# Mutating a minibinder against a Mucorales rhodanese domain protein

Our target is a rhodanese domain-containing protein from Mucorales fungi, and the sequence may be just one domain of it.

Here is the target: MSKFFASAQRFSRHIQVQRHLAQRLTLSSPSITTTAASWAAPRRAYSTEPSSSVVNFKDIQAIIKNKNKNCHLIDVREKTELMQGFIPTAENVPLSQFGKAWSLSADDFEAEFGFPKPDQNDTMVVYCQAGIRSAKAAGFLSQLGYEKIQNYQGSWADYAAKTKSP

And here is our starting minibinder, 85 residues long: GGVFLSDSEMRRIRRAFRNRAQTRLGPQSPQFKRLQREFEKITKKMKKKQKKLKKKKKGKGKKKKYVTRKTLRRAFRRAYRRIVS

A model of the two together, with the target as the first chain:
């Protein structure tokens, strides 16, 4: 931590809202949206803010079809891996560049990556090759204050298997 | 920003937009190849426009907004919408 960086502790935590832990208060709506965790909640969840949820291939297909401007599909593989293919509508921000990428101003981010920096209130759906790097990416984004994060654990491997029928 | 862009900054921004377009459309897509040429044309126009503006040194202190990152990005986004839609 110590605390996995809820970047907004106020100053180092990630939440605006976010907060601490202990601050629940009241909260307002916040609460809710992030509970779609399909996994066992156990791991000792410290109950602060929910971190991310897992989505599957059907969810990805819906994201591609709906073209929601407030939902961002992020491929965190290295650029050379995209030669194998990538999921339609995805933007690429390699995990190796995450520390620098998300600290950039909106202007510099777009100058560096060619697309607008996602708003912290937007939904971020991350994937990689097989789900491990994207889980790390999801944790990173959560600590930066992105509250609606989804991890496509099957990632490119799953997507490719299900879309390259022939 | 609101200052002149160096040639290297323009190339860097063009490369970022090109790489994104390649990811979304695929490197072999006819739309991507057309867009790549269009980004190059836009960059050349902006360099030329900026050169003309730098030659005018009259009017004091006026480096108002000439070719900015926002101007270049907007032009690239507009080209993307036109060619991909």
């Amino acid at each position: 931590m110590s605390k996995f960086f809820a970047s907004a502790q106020r100053f180092s935590r990630h939440i605006q809202v976010q907060r601490h832990l202990a601050q629940r208060l009241t909260l307002s709506s916040p609460s809710i949206t992030t509970t779609a965790a399909s996994w066992a909640a156990p791991r000792r969840a410290y109950s602060t803010e929910p971190s991310s949820s897992v989505v599957n291939f059907k969810d990805i297909q819906a994201i591609i079809k709906n073209k929601n401007k407030n939902c961002h599909l992020i491929d965190v593989r290295e650029k050379t891996e995209l030669m194998q293919g990538f999921i339609p509508t995805a933007e690429n921000v390699p995990l190796s560049q995450f520390g620098k990428a998300w600290s950039l101003s909106a202007d510099d981010f777009e100058a560096e990556f060619g697309f607008p920096k996602p708003d912290q209130n937007d939904t971020m759906v991350v994937y990689c090759q097989a789900g491990i790097r994207s889980a790390k990416a999801a944790g990173f984004l959560s600590q930066l204050g992105y509250e609606k994060i989804q991890n496509y654990q099957g990632s490119w491997a799953d997507y490719a298997a299900k879309t390259k029928s022939p | 920003g609101g200052v002149f862009l160096s040639d290297s900054e323009m190339r860097r921004i063009r490369r970022a937009f090109r790489n994104r377009a390649q990811t979304r459309l695929g490197p072999q897509s006819p739309q991507f190849k057309r867009l790549q040429r269009e980004f190059e044309k836009i960059t050349k126009k902006m360099k030329k426009k900026q050169k003309k503006l730098k030659k005018k040194k009259k009017g004091k202190g006026k480096k108002k907004k000439y070719v900015t990152r926002k101007t270049l990005r907007r032009a690239f986004r507009r080209a993307y919408r036109r060619i991909v839609s």

The site has an acidic stretch, running from target Asp107 through Glu110 and Glu112 toward Gly114 and Phe115. Nearby, Lys79 and Glu91 sit among the nonpolar Leu82, Met83 and Phe86. The binder meets this surface with its first and third helices.

Every structure and outcome you'll meet is a computed prediction, untested by experiment. At each step we compare a variant with the working design, the best so far.

## 1. Positions 22 and 23

If we test glutamate in place of Gln22 and isoleucine in place of Thr23, the variant should come out ahead of the starting design in predicted binding. On the first helix, Gln22 only grazes target Phe86, whereas glutamate forms a salt bridge with Lys79 and rests against Met83. Isoleucine keeps threonine's contact with Phe86 and adds Lys79, Leu82 and Asn92.

Elsewhere, binder Arg24 gains a hydrogen bond to the backbone of target Ala90, and binder Arg18 no longer sits near the like-charged Lys79. Better charge pairing and fuller packing plausibly both help. We carry both mutations forward.

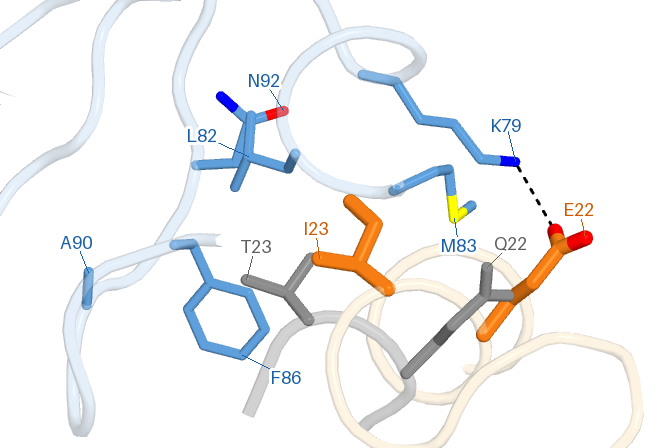
Glutamate in place of Gln22 and isoleucine in place of Thr23 near target Lys79, Leu82, Met83 and Phe86, with old side chains gray, new ones orange and target residues blue. These views use one predicted model apiece and draw its polar contacts as dashes; some don't hold up in repeat predictions, and the text doesn't count them.

## 2. Positions 13 and 16

Introduce threonine in place of Ile13 and glycine in place of Ala16, and what you get is a large improvement in predicted binding. Threonine sits against target Ala111, just as isoleucine does. Alanine leans on Glu112 and Phe113, while glycine merely skims Ala111 through Gly114. Perhaps smaller residues let the first helix settle more comfortably, though the contacts show no obvious gain. Both join the working design.

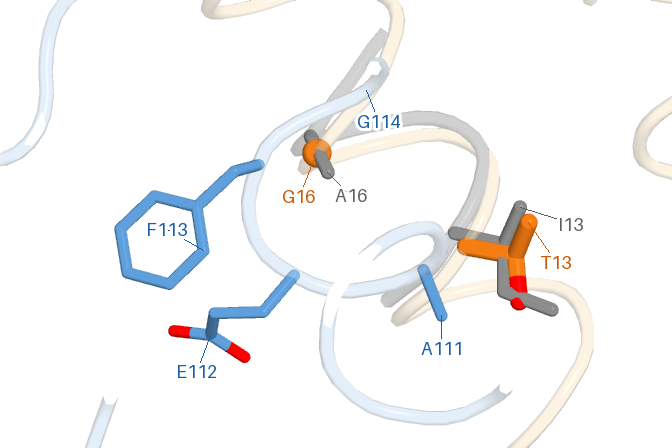
Threonine in place of Ile13 and glycine in place of Ala16, beside target Ala111 through Gly114.

## 3. Positions 20 and 44

With tyrosine in place of Arg20 and arginine in place of Lys44, predicted affinity will probably drop sharply. Arg20, on the first helix, forms a salt bridge with target Glu91 and lies against Gly114 and Phe115. Lys44, on the second, has no lasting target contact. The variant can't be placed reliably, but I suspect the uncharged tyrosine. We keep neither.

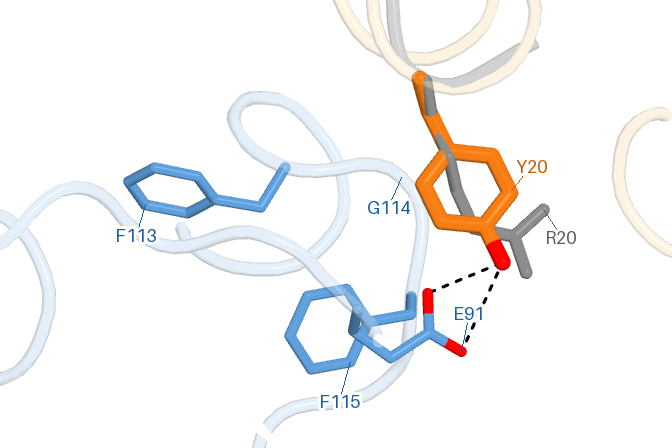
Tyrosine in place of Arg20, with target Glu91, Gly114 and Phe115.

## 4. Positions 20 and 66

If we try tyrosine in place of Arg20 with arginine in place of Tyr66, the pair should fall far behind the working design in predicted binding. Tyr66 is a loop residue with no regular hold on the target. Again the pose is uncertain, and the shared mutation points toward position 20. The working design stays.

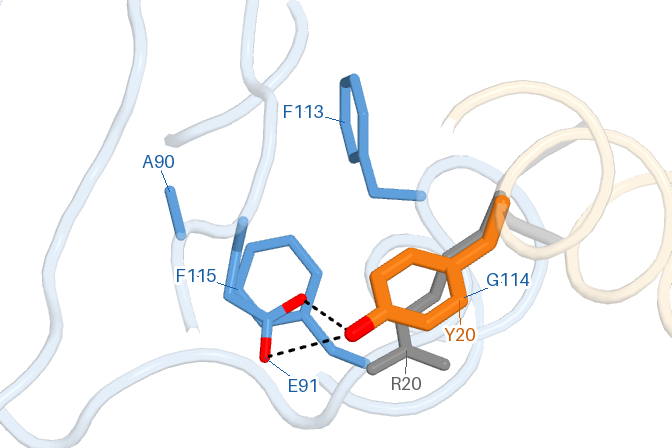
Tyrosine in place of Arg20, near target Ala90, Glu91 and Phe115.

## 5. Positions 20 and 61

Introduce tyrosine in place of Arg20 and valine in place of Gly61, and you get a steep decline in predicted binding. Gly61 is another loop residue without a stable target contact. No trustworthy pose emerges, so losing arginine's charge remains only a likely explanation. We drop both.

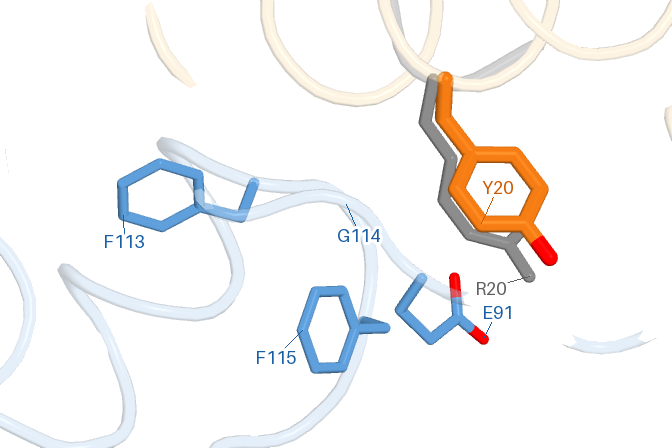
Tyrosine in place of Arg20, alongside target Glu91 and Phe113 through Phe115.

## 6. Positions 12 and 23

Given lysine in place of Arg12 and phenylalanine in place of Ile23, predicted affinity will probably decrease. Either residue at position 12 only brushes the acidic stretch. Phenylalanine keeps target Leu82 and Asn92 and lies against Phe86, Ala90 and Glu91, but gives up Lys79. Binder Arg24 also loses its hydrogen bond to the Ala90 backbone. The ring may crowd its neighbors, so wider contact needn't mean better fit. Neither is kept.

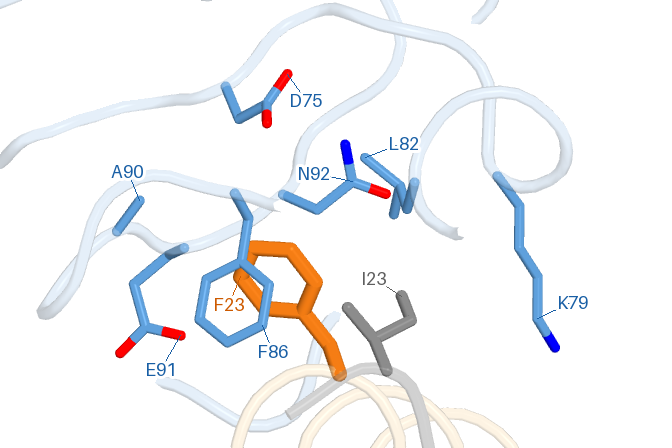
Phenylalanine in place of Ile23, among target Lys79, Leu82, Phe86, Ala90, Glu91 and Asn92.

## 7. Positions 20, 41 and 50

If we test tyrosine in place of Arg20, arginine in place of Lys41 and isoleucine in place of Gln50, modelled binding should land far behind the working design. Positions 41 and 50, on the second helix, have no steady target contact before or after.

This time we have a pose to read. Tyrosine still packs against target Glu91, Gly114 and Phe115, but the salt bridge is gone, suggesting that packing can't substitute for charge here. Binder Phe17 also leaves target Glu110, while binder Glu22 gains packing against Lys79. We keep the working design.

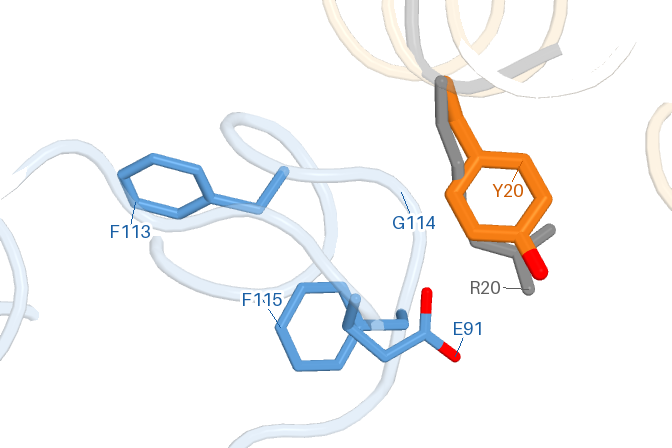
Tyrosine in place of Arg20, shown with target Glu91, Phe113, Gly114 and Phe115.

## 8. Positions 17 and 23

Introduce tyrosine in place of Phe17 and glutamine in place of Ile23, and the result is a large predicted loss of binding. Phe17, on the first helix, rests on target Glu110 and Gly114, and Ile23 on Lys79, Leu82 and Asn92. Both mutations bring polar groups into packed positions, where shedding water may be costly. Without a dependable pose that's conjecture. Both are set aside.

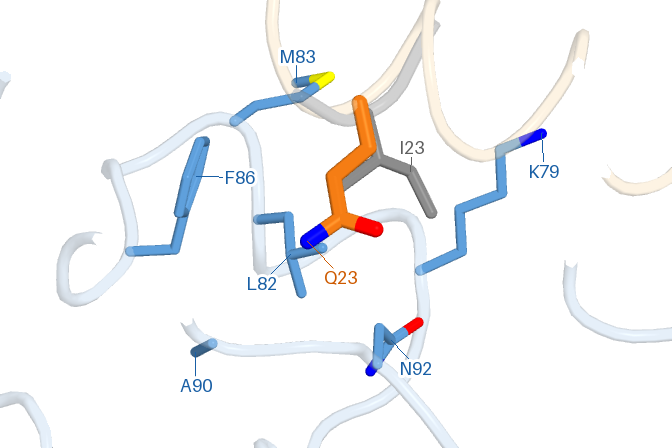
Glutamine in place of Ile23, near target Lys79, Leu82, Phe86 and Asn92.

## 9. Positions 12, 22 and 77

With lysine in place of Arg12, valine in place of Glu22 and tyrosine in place of Arg77, computed affinity will probably fall a long way. Arg12 is marginal, but Glu22 pairs with target Lys79, and Arg77, on the third helix, with Glu110. Neutral replacements can't make those salt bridges, which may explain the loss, although the variant's placement is unresolved. None goes forward.

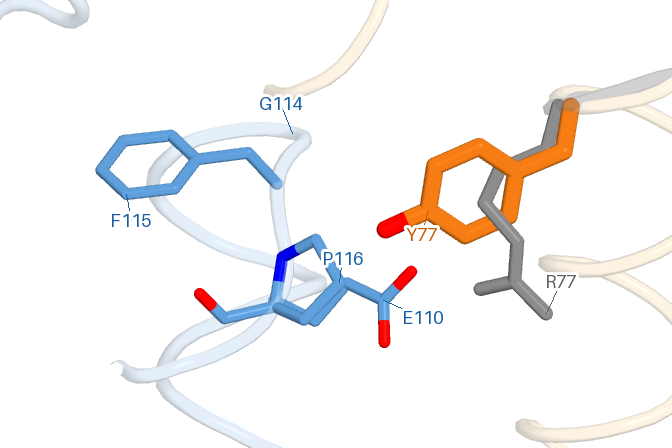
Tyrosine in place of Arg77 near target Glu110, Gly114 and Phe115, with the variant overlaid on the earlier design's pose.

## 10. Positions 16 and 23

If asparagine in place of Gly16 is tested with tryptophan in place of Ile23, predicted binding should trail the working design badly. Where glycine hardly touches, asparagine hydrogen-bonds to the backbone of target Ala111 and Glu112. Binder Arg73 also picks up Ala111.

Tryptophan, though, lies against Leu82, Phe86, Glu91 and Asn92 and leaves Lys79. That lysine also loses its hydrogen bond from binder Asn19 and its salt bridge with Glu22. Extra bulk at either position may be shifting the helix. We discard both.

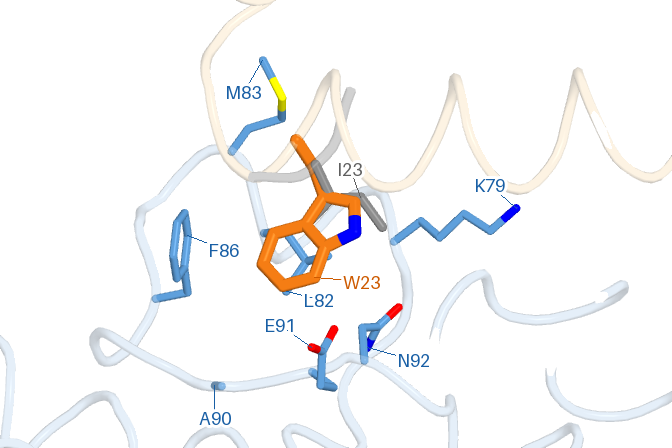
Tryptophan in place of Ile23, among target Lys79, Leu82, Phe86, Glu91 and Asn92.

## 11. Positions 20, 28 and 45

Introduce tyrosine in place of Arg20, asparagine in place of Gln28 and arginine in place of Lys45, and you get a severe decline in modelled binding. Neither Gln28, in a loop, nor Lys45, on the second helix, holds the target steadily. The pose is doubtful, but this tyrosine fares badly with every partner so far, implicating the lost pairing with target Glu91. Nothing carries over.

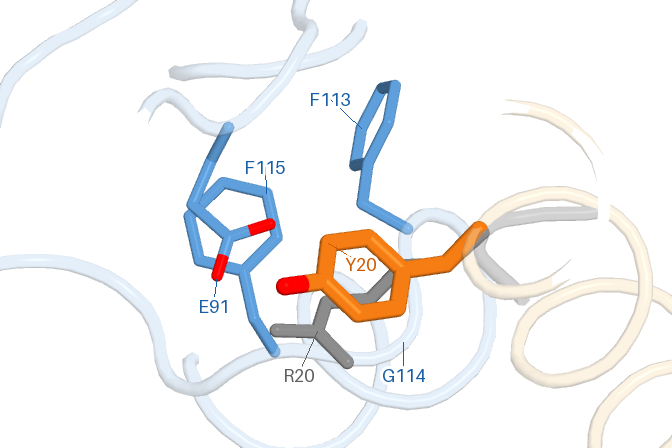
Tyrosine in place of Arg20 near target Glu91, Gly114 and Phe115, with the variant superposed on the earlier design's pose.

## 12. Positions 57, 58 and 69

Given glycine in place of Lys57, alanine in place of Lys58 and glycine in place of Arg69, predicted affinity will probably increase. The loop positions, 57 and 58, make no persistent target contact either way. On the third helix, Arg69 forms salt bridges with target Asp107 and Asp108, which glycine gives up, while binder Arg73 gains packing against Ala111.

The contacts don't really explain this gain. Trimming a very positive binder might ease its internal repulsion, but we can't credit any single mutation. All three enter the working design.

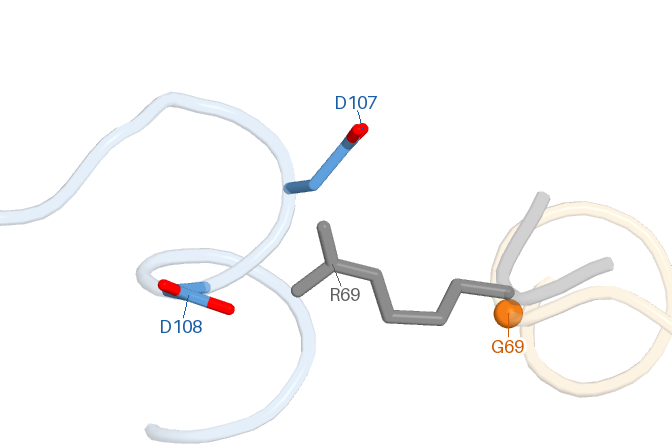
Glycine in place of Arg69, beside target Asp107 and Asp108.

## 13. Positions 17 and 23

If we test histidine in place of Phe17 and valine in place of Ile23, predicted binding should finish far behind the working design. Histidine puts a more polar ring where phenylalanine meets target Glu110 and Gly114. Valine offers less than isoleucine to cover Lys79, Leu82, Phe86 and Asn92. Either could weaken packing, but there's no convincing pose to check. We keep neither.

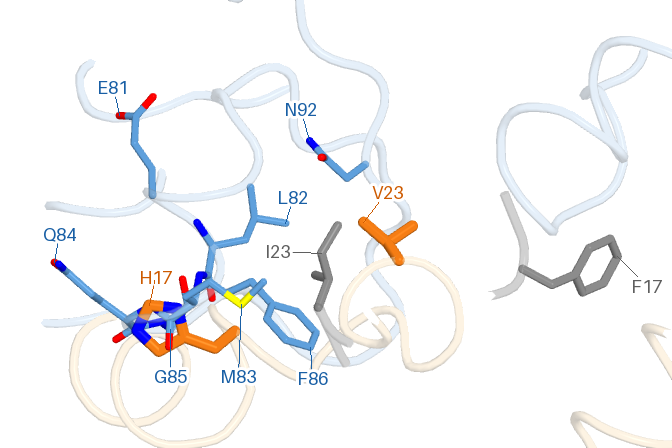
Histidine in place of Phe17 and valine in place of Ile23, overlaid on the earlier design's pose, with target Leu82, Met83, Phe86 and Asn92.

## 14. Positions 20 and 22

Introduce proline in place of Arg20 and aspartate in place of Glu22, and what you get is a major predicted decline in binding. The binder adopts a different pose, and neither position keeps a steady contact, so the salt bridges to target Glu91 and Lys79 disappear. Proline may disrupt the helix as well as removing a charge, and aspartate has a shorter reach than glutamate. The working design stands.

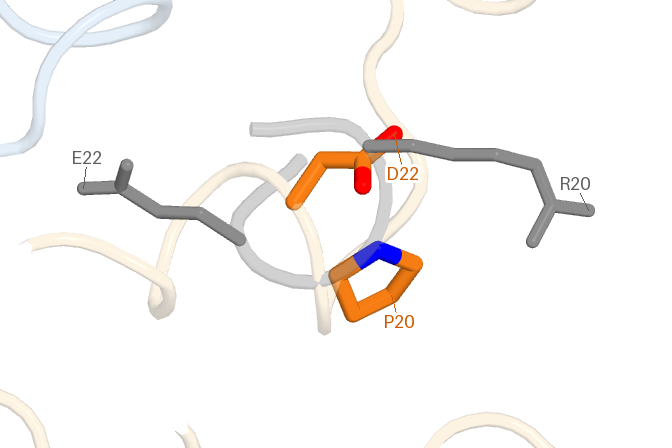
Proline in place of Arg20 and aspartate in place of Glu22, with the old binder laid onto the new pose and no target residue near enough to draw.

## 15. Positions 23 and 73

With valine in place of Ile23 and alanine in place of Arg73, predicted affinity will probably decrease. Valine retains target Lys79, Leu82 and Phe86 but misses Asn92. On the third helix, arginine packs against Asp107, Glu110 and Ala111 and forms salt bridges with both acids, whereas alanine only touches Glu110. Either loss could account for the decline, and neither mutation is kept.

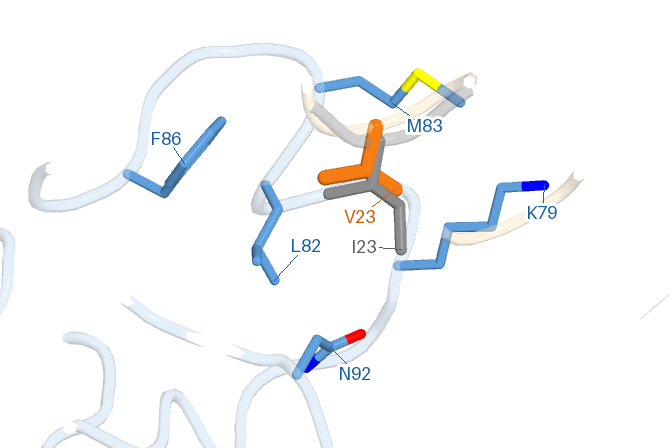
Valine in place of Ile23, near target Lys79, Leu82, Phe86 and Asn92.

## What this target wants

The best design comes from step 12 and carries the mutations of steps 1, 2 and 12. Its predicted binding is far better than the start's, with a confidently modelled interface.

Here is its sequence: GGVFLSDSEMRRTRRGFRNRAEIRLGPQSPQFKRLQREFEKITKKMKKKQKKLKKKGAGKGKKKKYVTGKTLRRAFRRAYRRIVS

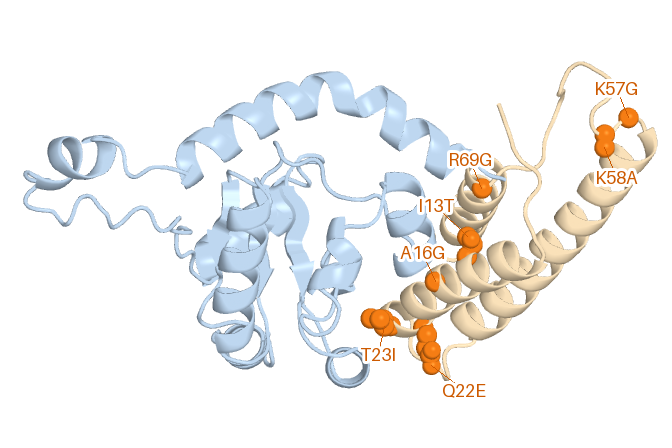
The whole final complex, with the target pale blue, the binder pale orange and side chains that differ from the start as orange spheres.

Since the mutations always come in groups, our lessons about single positions are inferences. The predictions favor matched charges, above all binder Arg20 against target Glu91. Binder Arg24 also pairs with Glu91, while Glu22 and Asn19 hold target Lys79. On the third helix, Arg73 meets target Asp107 and Glu110, and Arg77 meets Glu110. Arg69 appears dispensable.

For packing, they favor phenylalanine at 17 over target Glu110 and Gly114, and isoleucine at 23 against Lys79, Leu82, Phe86 and Asn92. Facing Ala111 and its neighbors, they favor small residues, threonine at 13 and glycine at 16.

They argue against tyrosine or proline at 20, more polar rings at 17, and aromatic, polar or shorter residues at 23. They also discourage shortening or neutralizing Glu22, and removing the charge from Arg73 or Arg77.